The target was a chorismate dehydratase from an Acidobacteriota bacterium, possibly a single domain of it. Its binding site consisted of helices and a short loop, with hydrophobic side chains set among charged ones.

Target sequence: MDTITRPRVSVVKYLNTAPLIWGMLKGDQQGKYHLDFTTPAKCADDLGRREAAVGIVPSIEYQRLDRLRVLPGCSIASKGAVKSVLLLSKVPVERVETVALDNSSRTSAALVRVLLQKFYSRPVSMTSADPEPRKMLLHADAALLIGDPALTFDGQGVMVYDLAAEWKKFTGLPFVFAVWAGHEDADLNRFCADFEASRDYGLAHIDDIACYYAPRLGLAPQAVKVYLKENIDYSLDEENRRGLELFYRLAHEIGIIPGAKAVQFACE

Starting nanobody (VHH): QVQLVESGGGLVRTGGSLRLSCAASGSSASFYYTKWYRQAPGLQREWIATINRFDFEVYASSVEGRFTGSRENEETVYLYLNNLEPEDTAVYYCEVRIKHKDENYWGQGTQVTVSS

In silico complex, binder last:
């Protein structure tokens, strides 16, 4: 009986996730869900192990995990520059051969490989490193920096490439970094309206979100507002869906994923 | 300077067809992509198609199966509008990204009017 147990929702504690869950934290969806805050990789694992009903899933993980359905209407995407996913390089991107990354997101690593191999015709070697840009660049041509640290990075002395802007430069399409997903057996149709309402609440309360996050991140509140309003697209409209489909096709073509499953949606 | 020339709009009856063109003036322009948009009076601009040089063509569901893009060459893209309906009446715009340029270029728009 589902009436006394709150569904578990696996989420990532990044600034850009906050608008999606703000209705669950402060709005009409308070008390309806048990939110587990974790890493992007753990969010995907929680879904794979069925330890969460819904999770914010890095988009490449949809292709790795079986029997997932995507909730329509919401995403973490960008229709231009995203500001929080950067390739830092000692050389022009056309000459990059090695990229250092931390282990924080497989979607951003896949995007780097797609961009370099498909659009710059550069075979690339990826290595894991601690997320310290100066140390990463001692041993690689470029370093991948993602998330909230990318928002505060001073790019003096290196070339900085916004990977969502690079994606749009070549494809003309948006890039979808993450989606809400759950297992097909999780009765997902009950969630779609609530998750859209939670997002709408967050977007209507960007000032409150900025007030909370700006001092914790060392950012000006206005910078947080601009980032959330202009750099992140929280919709999953037709253009976003087509960009996601293209990303899966290209990732498959270069061997990152073994096949490109058609995206299956809940609530449709 | 690169200038885009849009053409091919006009008045057509329901069920009719038109071919829109988006072409760069100036030699050696090479499009990374051409996006097509339309804007009906009082509405926001709507994305309808993207044709890029990497052999990817994507369409909004409202036009898929009726509208078809084609690259004529590095500097010219067509959009074929078939089975037109009155709801397709709008100003049609192309937006292009040109290789080795840091900005996007827009045409001035071409009017398509579909009568009953």
């Amino acid at each position: 009986m589902d009436t006394i147990t709150r569904p578990r929702v696996s989420v990532v504690k990044y600034l850009n996730t906050a608008p999606l869950i703000w209705g669950m934290l402060k709005g009409d969806q308070q008390g309806k869900y048990h939110l587990d805050f974790t890493t992007p990789a753990k969010c995907a694992d929680d879904l794979g192990r069925r330890e969460a009903a819904v999770g914010i899933v890095p988009s490449i993980e949809y292709q790795r995990l079986d029997r997932l359905r995507v909730l329509p209407g919401c995403s973490i995407a960008s229709k231009g520059a995203v500001k929080s996913v950067l390739l830092l390089s000692k050389v022009p991107v056309e000459r990059v051969e090695t990229v250092a990354l931390d282990n924080s997101s497989r979607t951003s690593a896949a995007l780097v490989r797609v961009l370099l191999q498909k659009f710059y015709s550069r075979p690339v070697s990826m290595t894991s490193a601690d997320p310290e840009p100066r140390k990463m660049l001692l041993h690689a041509d470029a370093a991948l920096l993602i998330g909230d640290p990318a928002l505060t990075f001073d790019g003096q002395g290196v070339m900085v490439y916004d990977l969502a802007a690079e994606w749009k430069k070549f494809t003309g399409l948006p890039f979808v970094f993450a989606v809400w997903a759950g297992h097909e057996d999780a009765d997902l149709n009950r969630f779609c309206a609530d998750f859209e309402a939670s997002r709408d609440y967050g977007l209507a309360h960007i000032d409150d979100i900025a007030c909370y996050y700006a001092p914790r991140l060392g950012l000006a509140p206005q910078a947080v507002k601009v980032y959330l309003k202009e750099n992140i697209d929280y919709s999953l409209d037709e253009e976003n869906r087509r960009g996601l489909e293209l990303f899966y096709r290209l990732a498959h073509e270069i061997g990152i994923i073994p096949g490109a499953k058609a995206v299956q949606f809940a609530c449709e | 300077q690169v200038q885009l020339v849009e053409s091919g709009g006009g008045l057509v009856r329901t069920g009719g067809s038109l071919r829109l063109s988006c072409a760069a003036s100036g030699s050696s322009a090479s499009f990374y992509y051409t996006k097509w948009y339309r804007q009906a009076p009082g509405l926001q601009r709507e994305w309808i198609a993207t044709i890029n040089r990497f052999d990817f063509e994507v369409y909004a569901s409202s036009v898929e199966g009726r509208f078809t893009g084609s690259r004529e060459n590095e500097e010219t893209v067509y959009l074929y509008l078939n089975n037109l309906e009155p709801e397709d009446t709008a100003v049609y715009y192309c937006e292009v990204r040109i290789k080795h340029k840091d900005e996007n270029y827009w045409g001035q728009g071409t009017q398509v009017t579909v009568s009953s």

Numbering is sequential along each chain rather than by an antibody scheme, and every residue named from 119 upward belongs to the target. All structures and binding changes were computed by a predictive model, not measured. Each candidate was built on the best design so far, called the baseline.

## Candidate 1: F56→Q

Compared with the baseline, F56→Q ranked far lower for predicted binding. In CDR2, F56 had rested against target L246, R249 and L250, whereas the glutamine variant could not be placed reliably. A polar amide was probably a poor substitute for a ring covering leucines.

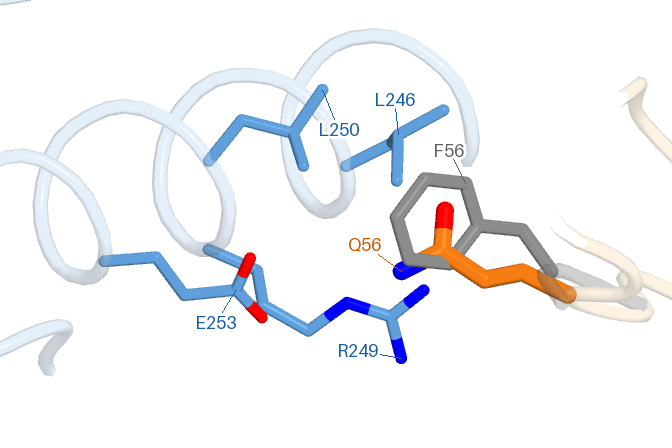
F56→Q is laid onto the baseline pose near target L246, R249, L250 and E253, with the old side chain gray, the new one orange and target residues blue. Only one of the repeated predictions is pictured each time, with dashes for its possible hydrogen bonds; only those that persist from model to model count as bonds in the text.

## Candidate 2: V58→Y

For modelled complex formation, V58→Y meant a large loss. The CDR2 valine had touched target L173 and R242, and with tyrosine no dependable binding geometry emerged. The space there may have been too tight for a bulky ring.

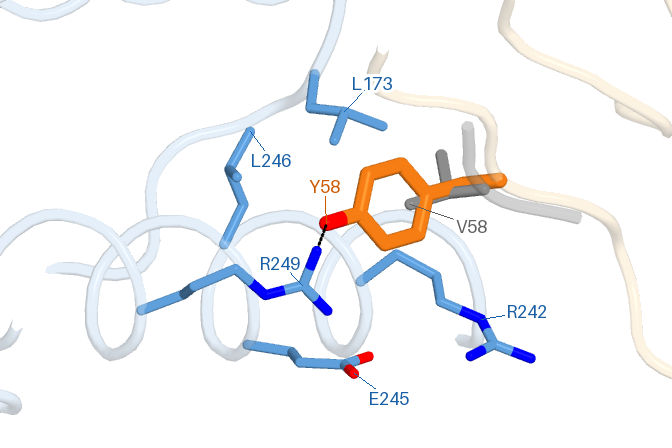
V58→Y is shown with target L173, R242, E245, L246 and R249.

## Candidate 3: F56→S

Predicted affinity fell sharply with F56→S. Removing the ring from target L246, R249 and L250 again left the docking uncertain. Two polar side chains of different lengths had now failed here, suggesting a need for nonpolar surface.

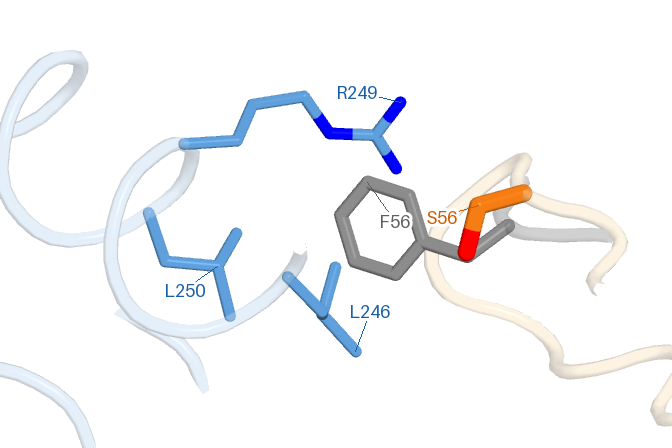
F56→S is laid onto the baseline pose beside target L246, R249 and L250.

## Candidate 4: F54→I

In the prediction, F54→I appeared to boost binding greatly. The CDR2 phenylalanine had contacted target F119 and F170. Isoleucine left F119, kept F170, reached L246 and L250, and formed a backbone hydrogen bond with R249. Its branched shape seemed to fit this hydrophobic patch better.

Elsewhere, binder T50 met target G172, N52 hydrogen-bonded to the T171 backbone, and D102 formed a salt bridge with K169, although Y32 lost F170 and F56 lost L250. This candidate became the baseline.

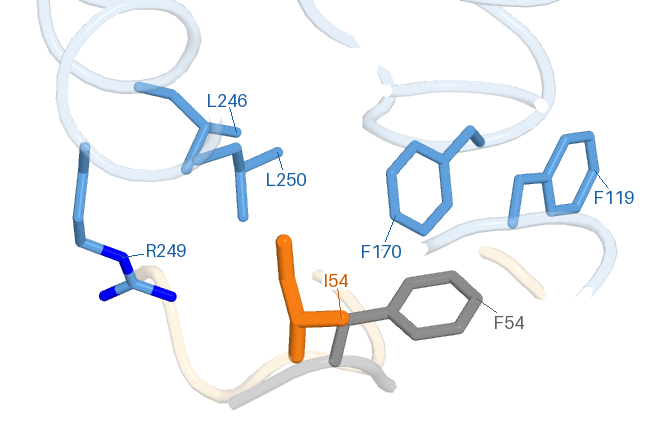
F54→I is shown among target F119, F170, L246, R249 and L250.

## Candidate 5: N52→D

Against the new baseline, N52→D ranked far lower for computed binding. In CDR2, N52 had lain against target T171 and hydrogen-bonded to its backbone, but aspartate gave no trustworthy complex. Despite its similar shape, aspartate is charged and lacks the amide's hydrogen-bond donor, and either difference could have mattered.

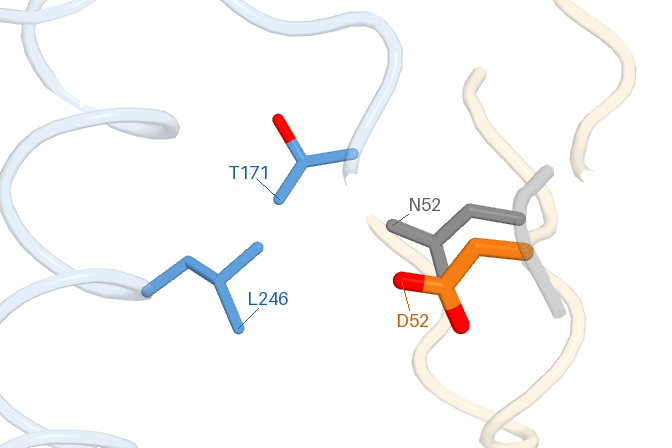
N52→D is shown beside target T171 and L246.

## Candidate 6: Y33→E

The consequence of Y33→E was a large loss of predicted binding. This CDR1 tyrosine had spanned target K168, K169, T171 and G172, and the glutamate variant found no convincing placement. Nearby lysines can make an acid look attractive, but the ring's broad surface was apparently worth more.

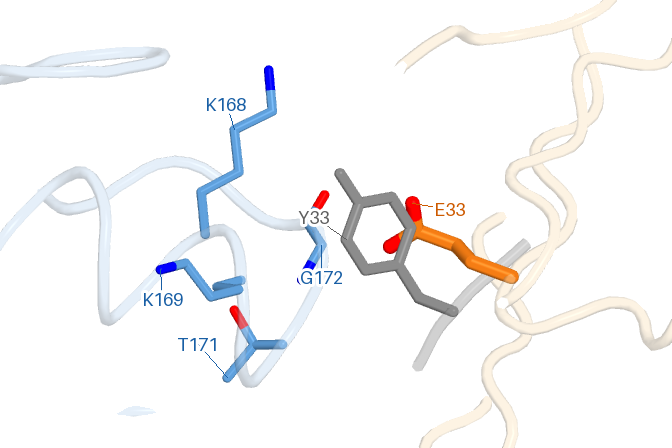
Y33→E is shown with target K168, K169, T171 and G172.

## Candidate 7: D102→Y

Expected affinity dropped steeply with D102→Y. The CDR3 aspartate had touched target K169 and formed a salt bridge with it. Tyrosine made no lasting contact, and binder R97 now sat close to K169. Trading an attractive pair for two neighboring positive charges plausibly explained the drop.

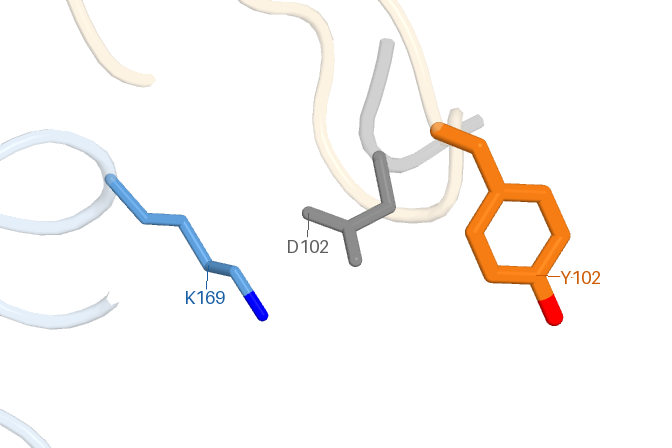
D102→Y is shown near target K169.

## Candidate 8: Y32→A + I54→V

As modelled, Y32→A + I54→V appeared to compromise binding. In CDR1, alanine only grazed target K169, where tyrosine had rested. Valine kept F170 but lost L246, L250 and the backbone hydrogen bond with R249, while binder R97 approached the like-charged K169. Both substitutions reduced packing, so neither could be blamed alone.

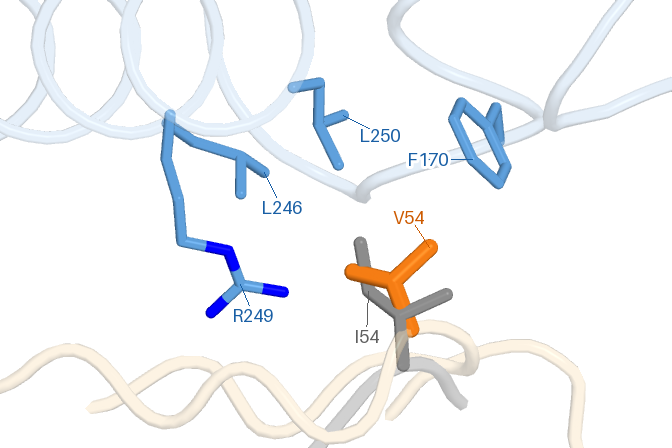
I54→V is shown with target F170, L246, R249 and L250.

## Candidate 9: Y32→L + D102→R

Set beside the baseline, Y32→L + D102→R ranked lower for predicted binding. Leucine preserved the contact with target K169, but arginine gave up the salt bridge to that lysine and found no stable partner. Charge reversal was a plausible cause, although the paired change did not isolate it.

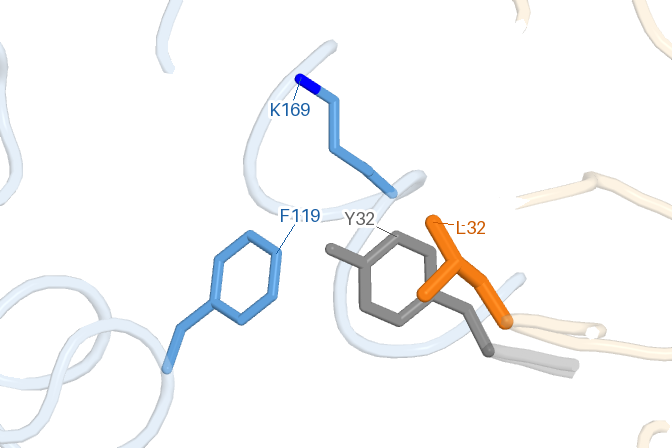
Y32→L is shown beside target F119 and K169.

## Candidate 10: T50→H

T50→H brought a large loss in computed complex formation. The small CDR2 threonine had fitted against target loop residues G172 and L173, and histidine left the binder's position unresolved. Glycine lets a partner come close to the backbone, which probably left little room for a ring.

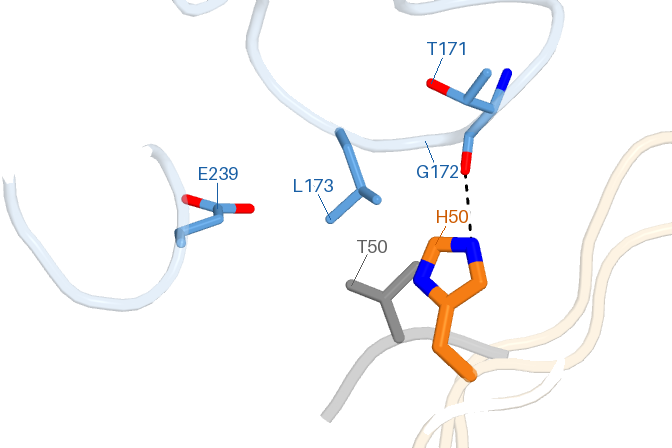
T50→H is shown with target T171, G172, L173 and E239.

## Candidate 11: V58→A

Predicted affinity rose sharply with V58→A. Valine had touched target L173 and R242, while alanine kept only R242, so the contacts alone did not explain the gain. Together with the earlier tyrosine result, it suggested a crowded spot where less bulk helped. The substitution joined F54→I in the baseline.

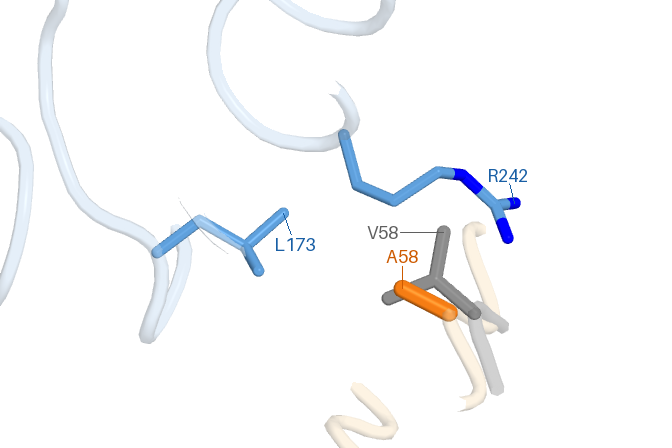
V58→A is shown next to target L173 and R242.

## Candidate 12: F56→L

F56→L appeared to weaken modelled binding. In this baseline, the ring reached target L173, E245, L246 and R249, of which leucine retained only L246. Binder Y33 gained contact with K168, but I54 lost its backbone hydrogen bond with R249, and D102 no longer packed against K169. Hydrophobicity alone seemed insufficient without the ring's breadth.

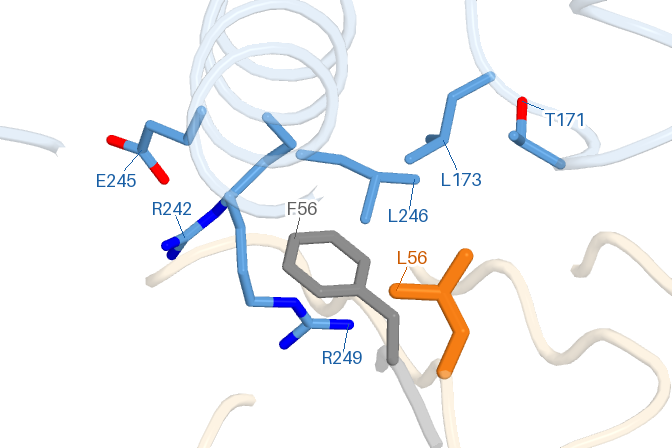
F56→L is shown among target T171, L173, R242, E245, L246 and R249.

## Candidate 13: Y32→L + R97→F

Relative to the baseline, Y32→L + R97→F ranked higher for predicted binding. Y32 had by now contacted target F119 and K169, and leucine kept only F119. In CDR3, phenylalanine lay against K169 as arginine had. Binder E95 gained a salt bridge with K168 and F56 reached R242, while E64 lost its salt bridge with R242 and D102 its packing against K169.

Removing a positive charge near the target lysines may have helped, but neither substitution was tested alone. Both entered the baseline.

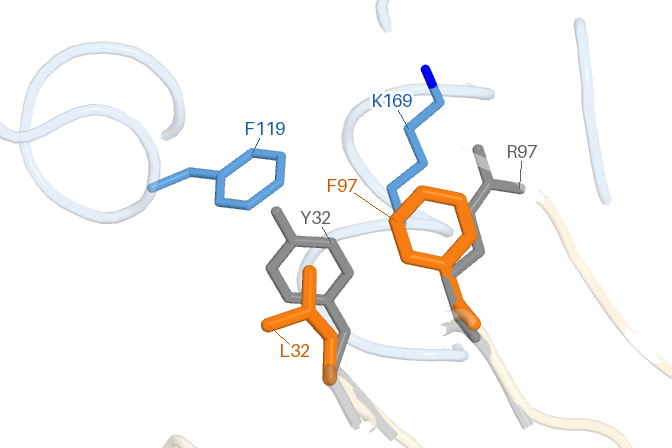
Y32→L + R97→F is shown with target F119 and K169.

## Candidate 14: D102→N

D102→N made little difference to predicted complex formation. The salt bridge with target K169 became a hydrogen bond, suggesting that a neutral polar partner sufficed, at least with R97 already replaced. The baseline kept D102.

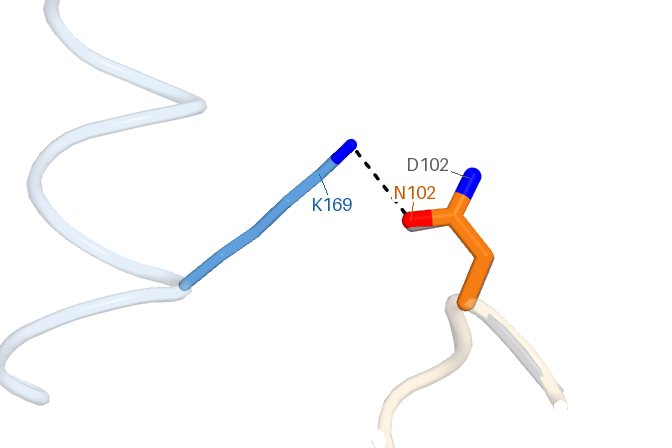
D102→N is shown beside target K169.

## Candidate 15: E57→T

Computed affinity stayed about the same with E57→T. The CDR2 glutamate had made a backbone hydrogen bond with target R242, whereas threonine had no persistent contact. Binder Y33 lost T171 and F56 lost R242, but L32 gained K169 and E64 recovered its salt bridge with R242. These shifts may have cancelled out, and E57 stayed.

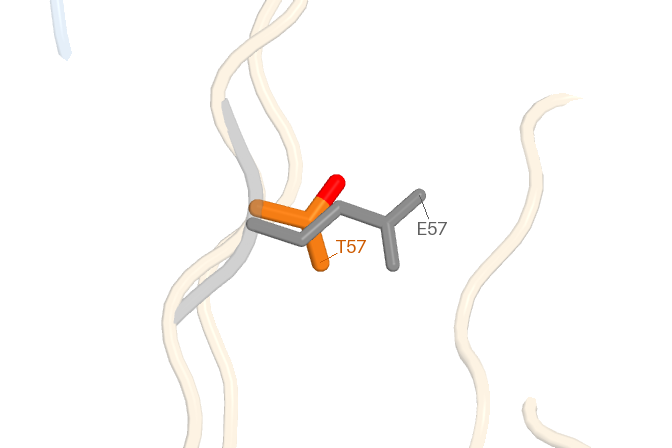
E57→T is shown with no target residue close enough to be drawn.

The best design carried Y32→L + F54→I + V58→A + R97→F and ranked far above the start for predicted binding.

Final sequence: QVQLVESGGGLVRTGGSLRLSCAASGSSASFLYTKWYRQAPGLQREWIATINRIDFEAYASSVEGRFTGSRENEETVYLYLNNLEPEDTAVYYCEVFIKHKDENYWGQGTQVTVSS

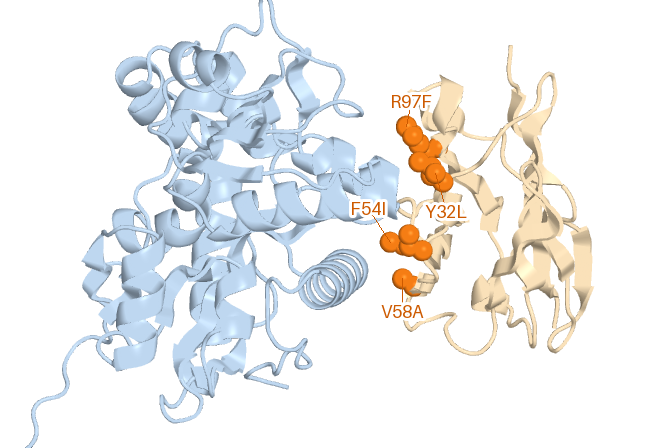
The final complex is shown with the target pale blue, the binder pale orange and side chains that differ from the start as orange spheres.

Overall, the predictions favored a CDR2 shaped to the target's hydrophobic patch: isoleucine at binder position 54 against F170, L246 and L250, a broad aromatic ring at 56 over L173 and L246, and a small alanine at 58 beside R242. Compact T50 and the N52 amide suited the target backbone at G172 and T171, alongside the Y33 ring.

Near the target lysines, the preferred design paired L32, against F119, with F97, against K169, and offered K169 an aspartate or asparagine at 102. Binder E95 bridged to K168, while K35, W47 and S61 engaged the acidic patch of E238 and E239, though these positions were never varied.

The predictions disfavored bulk at 50 or 58, smaller or polar replacements at 56, and acids at 33 or 52. They also disfavored trimming 32 and 54 together, and side chains at 102 that gave up contact with target K169.